Nanobody design against a Paenibacillus NUDIX hydrolase

The target is a NUDIX hydrolase from Paenibacillus: MLRSQAIIVRNNNQILMVRQRTDRGKLVWSYPGGGIEQGETPEEACIREVKEETGYEITLHERMSEVKHKHTYWAEIIGGTLSLDKTKPYNQEIVEVDWIDLQDEAKFDSITKQIRDIVMQRLAKE

The starting nanobody, numbered sequentially along its chain: DVQLQASGGGSVQAGGSLRLSCVASQNVSSLTATGWYRQVPGSQRERVALIYKGKPRYAGSVEGRFTISRDNAKNSIYLQMNNLKPEDSAVYYCRAIKIYPYWGQGTQVTVSS

Here is the predicted structure of the unmutated complex.
Amino acid sequence: MLRSQAIIVRNNNQILMVRQRTDRGKLVWSYPGGGIEQGETPEEACIREVKEETGYEITLHERMSEVKHKHTYWAEIIGGTLSLDKTKPYNQEIVEVDWIDLQDEAKFDSITKQIRDIVMQRLAKE
Amino acid sequence: DVQLQASGGGSVQAGGSLRLSCVASQNVSSLTATGWYRQVPGSQRERVALIYKGKPRYAGSVEGRFTISRDNAKNSIYLQMNNLKPEDSAVYYCRAIKIYPYWGQGTQVTVSS
Repeated sequence: MLRSQAIIVRNNNQILMVRQRTDRGKLVWSYPGGGIEQGETPEEACIREVKEETGYEITLHERMSEVKHKHTYWAEIIGGTLSLDKTKPYNQEIVEVDWIDLQDEAKFDSITKQIRDIVMQRLAKE
Repeated sequence: DVQLQASGGGSVQAGGSLRLSCVASQNVSSLTATGWYRQVPGSQRERVALIYKGKPRYAGSVEGRFTISRDNAKNSIYLQMNNLKPEDSAVYYCRAIKIYPYWGQGTQVTVSS
């Protein structure tokens, strides 16, 4: 089913990421997000998933139209504090949430690197 | 879309006070958050104050001097600015937040020493 994710940057150099276990058992860094539930818009799913996975409340700025396979939104934190409640069923696969330096190439794979590059290009223009 | 009209900017000497007002086109009680931001030329807009879930929060540089409030009956958001300093000079923008944020037009605040 369709999925949604948020791109949240701070200090012009860090991006919010979650580290989670894949279906194949590997640990990977990805952007906060997940599946869109019945009756939910992609925007609502994005906001819900970020709250569940990171503790942050967000608002969405705009869709990142360069990304075709997921509903991807530039977002801004408006409340909450960074937290991961591993007692929740929806967080069972998430082992870590952190602010990742955009220059820390080891934290990005071929999929997440594409977004990292778009983010770095946009920040360079500002 | 939420339409916002900001007013109340002007010139004041350091130590003075100003009150900014912002009238929203939708009930402010239906918004996820409301706030005030400011921008000096060449910089990004910075958050000055935000009401989220009924709780006001402030940038450290203005805490104790500025007070954000809202009046649901008047559909308005206010920023009371006391003990103004020259570094508070900026264009001030009110903001309404639902899933997406909306901006008012800016109002200039100029604080002279």

All structures and effects on binding here come from computational prediction, not measurement.

Design 1. Y100->E is evaluated for binding, and the prediction is strongly unfavorable. In the template, the best design so far, Y100 of CDR3 hydrogen-bonds to target E43 and lies against E43, L60 and H61. The variant has no reliable pose, probably because glutamate removes the ring and brings negative charge up to E43.

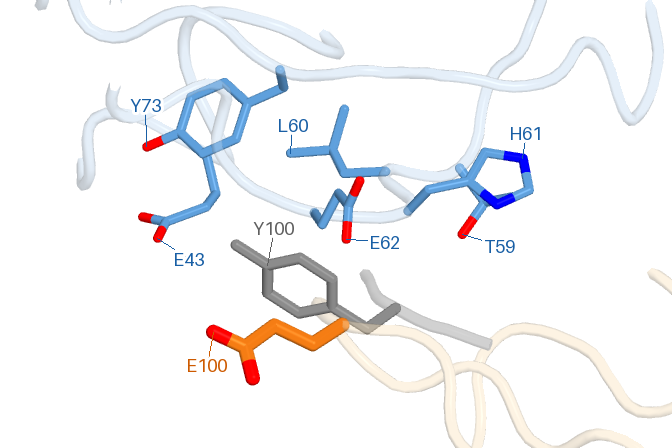
Y100->E near target E43, L60 and H61, with the old side chain gray, the new one orange and target residues blue. Each close-up shows one of several predicted models, with close polar atoms joined by dashes; the text follows the consensus of the predictions, so the two can differ.

Design 2. Predicted binding with I99->S and Y100->F falls far behind the template's, and no dependable pose emerges. I99 normally packs against target E43, I47 and L60, while its backbone hydrogen-bonds to T59 and the L60 main chain. Serine offers little packing surface and phenylalanine lacks the hydroxyl that reached E43, but their effects cannot be separated here.

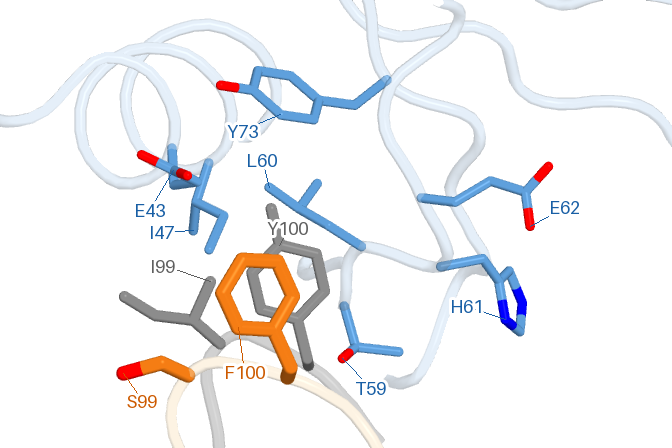
I99->S and Y100->F laid onto the template's pose, near target E43, I47, L60 and H61.

Design 3. With I99->F and P101->F, modelled binding weakens sharply. In the template, CDR3 residue P101 rests on target H61; the variant cannot be placed confidently. A ring at 99 may crowd target I47 and L60, or losing proline may loosen the loop.

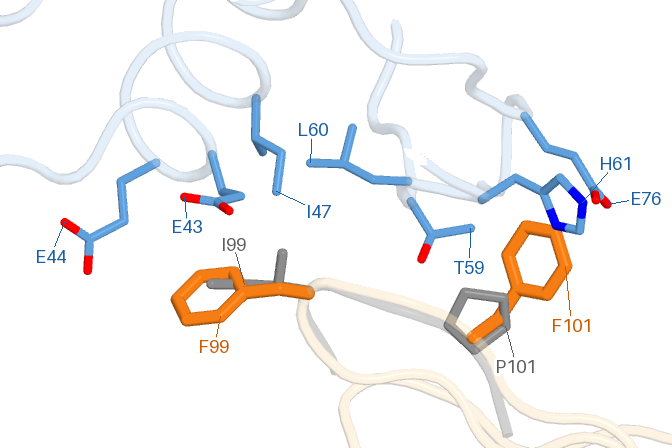
I99->F and P101->F near target I47, L60 and H61.

Design 4. Should I99->V be made, recognition of the target is expected to deteriorate. Valine keeps the branched shape but is a carbon shorter, so it may reach target I47 and L60 less well. The pose is uncertain, leaving that explanation tentative.

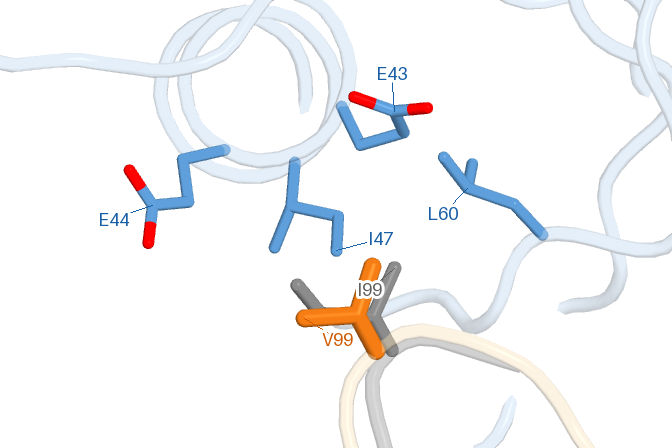
I99->V near target E43, E44, I47 and L60.

Design 5. The variant with I97->T and I99->E looks, by prediction, like a much worse binder than the template. I97 in CDR3 ordinarily packs against target T59 and I78. Threonine makes that contact more polar, and glutamate at 99 would face the acidic helix bearing target E43 and E44. Either could explain why no convincing pose is found.

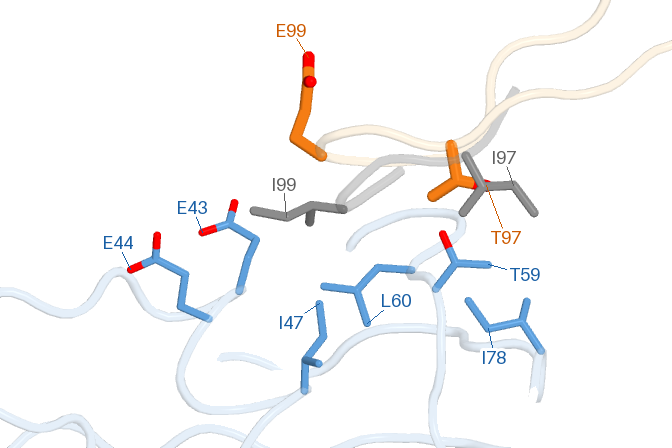
I97->T and I99->E laid onto the template's pose, near target E43, E44, T59 and I78.

Design 6. For Y52->Q with Y100->P, the computed call is strongly unfavorable. Y52 in CDR2 hydrogen-bonds to target E57 and covers E57, I78 and G79. Glutamine is more polar and flexible, while proline removes the ring at 100 and constrains the backbone. Without a trustworthy pose, the loss cannot be assigned to either.

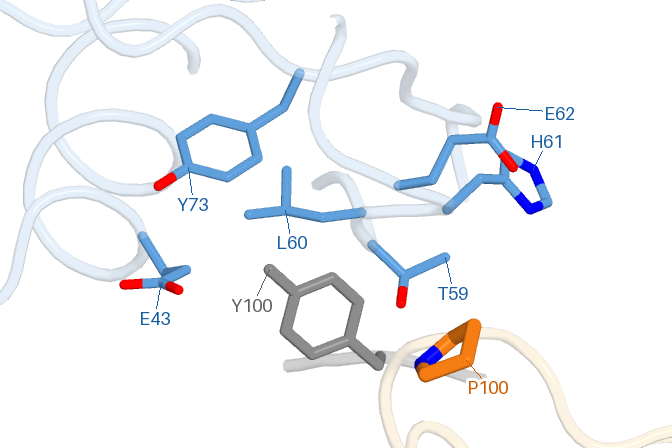
Y100->P laid onto the template's pose, near target E43, L60 and H61.

Design 7. Predicted binding with S30->D and L31->F surpasses the template's. Neither CDR1 position touches the target consistently, before or after, so the contacts do not explain the gain; an effect on loop shape is possible. Both changes enter the template.

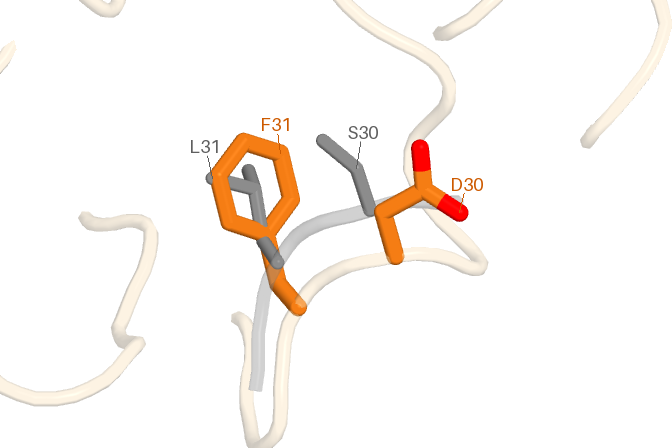
S30->D and L31->F, with no target residue close enough to draw.

Design 8. With Y52->D and I99->L, binding is predicted to weaken greatly, and the pose becomes unreliable. Y52 in this template hydrogen-bonds to target E57 and packs against E57 and G79, so aspartate would likely set acid against acid. Leucine at 99 stays hydrophobic but branches differently against target I47 and L60, which may also matter.

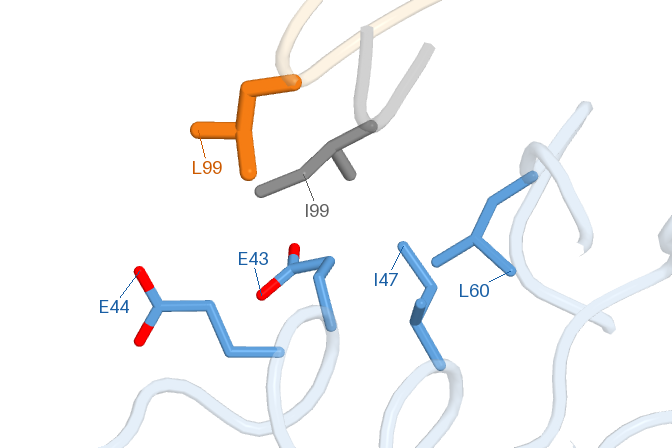
I99->L laid onto the template's pose, near target E43, I47 and L60.

Design 9. Should I97->L and I99->K be made, modelled recognition deteriorates severely, with no credible pose. Lysine might in principle pair with target E43, but it puts a charge where isoleucine covered I47 and L60. Leucine meanwhile reshapes the side chain that met target T59 and I78.

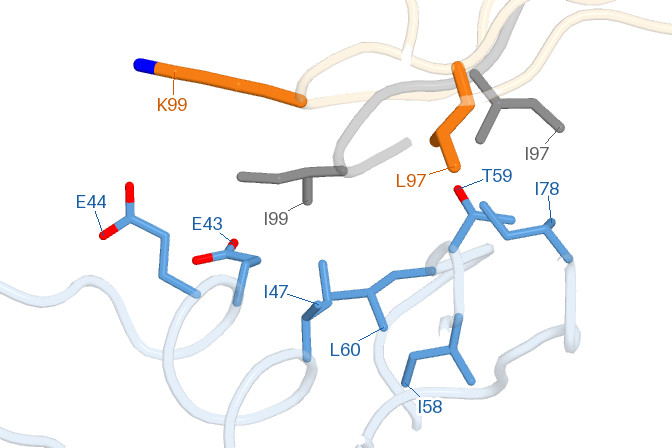
I97->L and I99->K laid onto the template's pose, near target E43, I47, T59, L60 and I78.

Design 10. The I97->L variant looks like a far worse binder in the prediction. It too lacks a reliable pose, so this change alone could account for design 9. Leucine matches isoleucine in size and hydrophobicity, which suggests that packing on target T59 and I78, or the local backbone, depends on where the side chain branches.

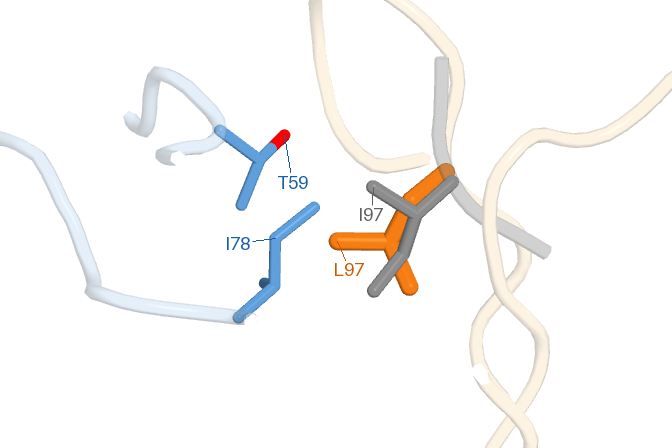
I97->L near target T59 and I78.

Design 11. For Y52->L, the predicted effect on binding is strongly favorable. Leucine gives up the hydrogen bond to target E57, keeps the packing on E57 and G79, and adds I78. Binder K53 now packs and forms a salt bridge with E57, while framework R47 trades its salt bridge with target E76 for a hydrogen bond to the I78 backbone. Binder T32 loses contact with E57 and I78. The smaller, nonpolar side chain apparently lets CDR2 settle better, leaving lysine to satisfy E57. L52 is carried forward.

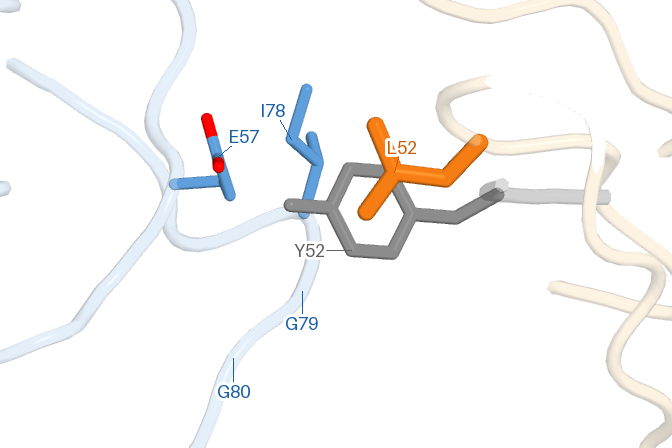
Y52->L near target E57, I78, G79 and G80.

Design 12. Computed binding with R57->L and I99->T resembles the template's, so neither is kept. Binder R57 in CDR2 only grazes target G79 and G80, and leucine makes no lasting contact. T99 preserves isoleucine's packing and backbone hydrogen bonds. Binder K98 and P101 gain contacts with target T59, while binder L50 loses I78. Position 99 can thus accept a smaller beta-branched residue here, although valine fared worse in the starting design; the newer template or the accompanying change may compensate.

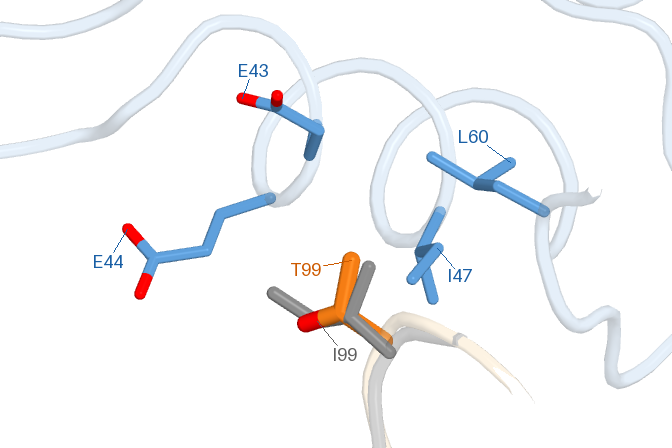
I99->T near target E43, E44, I47 and L60.

Design 13. With T34->V and R57->M, predicted binding improves. Position 34 in CDR1 has no stable target contact either way, and binder M57 brushes target I78 instead of G79 and G80. Binder L50 loses its packing on I78, and I97 loses target T59. These contacts do not explain the gain or single out either change. Both join the template.

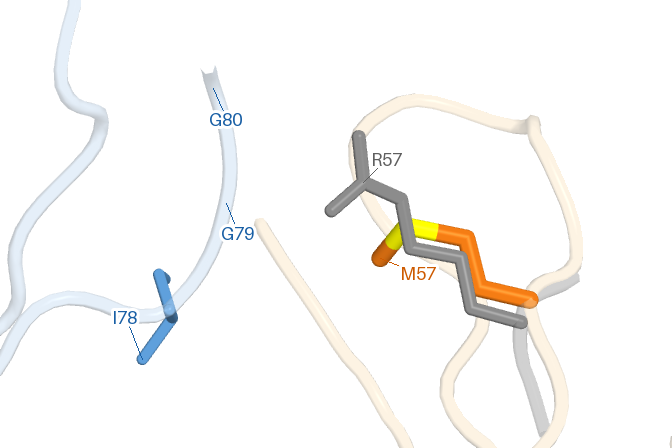
R57->M near target I78, G79 and G80.

Design 14. Should K53->R and Y100->F be made, recognition is expected to stay about the same. Arginine keeps lysine's packing and salt bridge with target E57. F100 still lies on target E43 and L60 but loses H61, and binder I97 regains T59. Y100 no longer hydrogen-bonds to E43 in this template, which may be why its hydroxyl seems dispensable. The template stands.

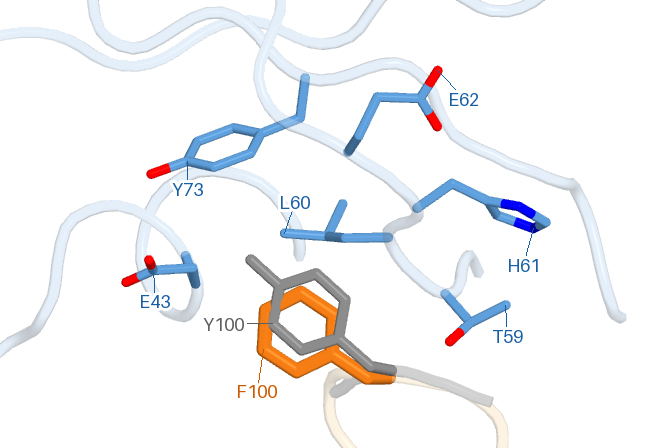
Y100->F near target E43, L60 and H61.

Design 15. The variant with L50->I and P101->V looks, computationally, like a much worse binder. In CDR2, position 50 loses its light touch on target I78. Where proline skimmed target T59, L60 and H61, valine packs on H61 and makes a main-chain hydrogen bond with L60. Binder I97 regains T59, but binder R47 lets go of I78 and L52 leaves target E57. The CDR3 gains may come at the expense of the rest of the interface.

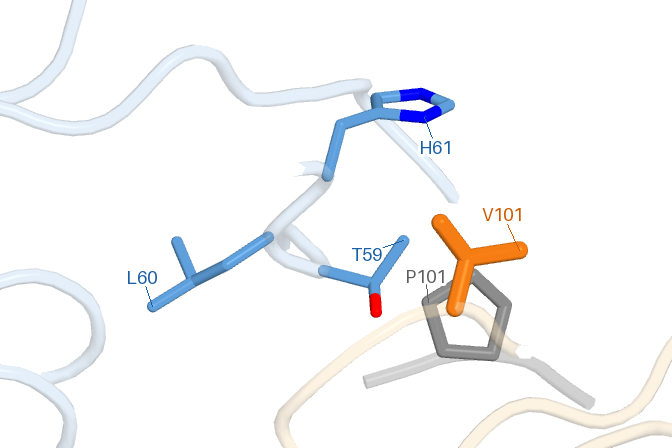
P101->V near target T59, L60 and H61.

Design 16. For R95->D with P101->V, the computed verdict is strongly unfavorable. R95 in CDR3 forms a salt bridge with target E76; aspartate loses it and may repel that acid. V101 makes backbone hydrogen bonds to target T59 and L60 and packs on H61, and framework Y37 picks up H61 and E76. Binder R47 and L52 lose the same contacts as in design 15, hinting that the shared valine shifts the pose, though it is never tested alone.

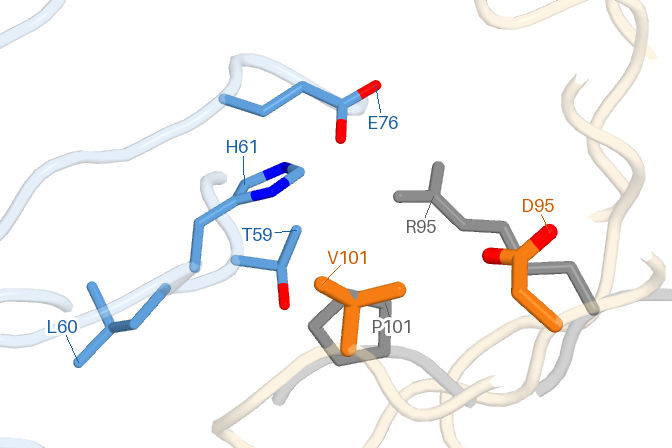
R95->D and P101->V near target T59, L60, H61 and E76.

The best overall is design 13, which carries S30->D, L31->F, T34->V, Y52->L and R57->M. It has a confidently modelled interface and is predicted to bind far better than the starting nanobody.

Its sequence: DVQLQASGGGSVQAGGSLRLSCVASQNVSDFTAVGWYRQVPGSQRERVALILKGKPMYAGSVEGRFTISRDNAKNSIYLQMNNLKPEDSAVYYCRAIKIYPYWGQGTQVTVSS

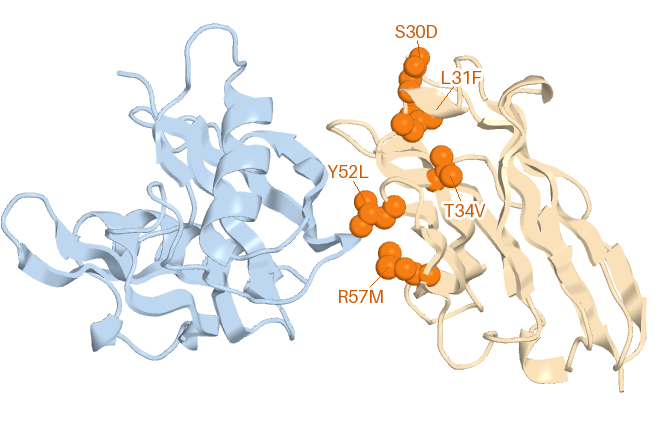
The final complex, with the target pale blue, the binder pale orange and side chains that differ from the start as orange spheres.

For this target, the predictions favor nonpolar packing flanked by positive charges. Binder position 52 does best as leucine, covering target E57, I78 and G79. Lysine or arginine at binder 53 pairs with target E57, binder R95 pairs with target E76, and binder R47 holds the target I78 backbone. In CDR3, the preference is isoleucine at 97 against target I78, and isoleucine at 99 against target E43, I47 and L60, with its backbone bonded to T59 and L60. Threonine at 99 is tolerated in one combination. An aromatic ring, tyrosine or phenylalanine, suits binder 100.

The predictions argue against leucine at binder 97, valine at 99 and glutamate at 100. They also disfavor acids at 52, 95 and 99 and replacing P101, although those changes appear only in pairs. The retained changes at binder 30, 31, 34 and 57 are favored as pairs, despite making little or no contact with the target.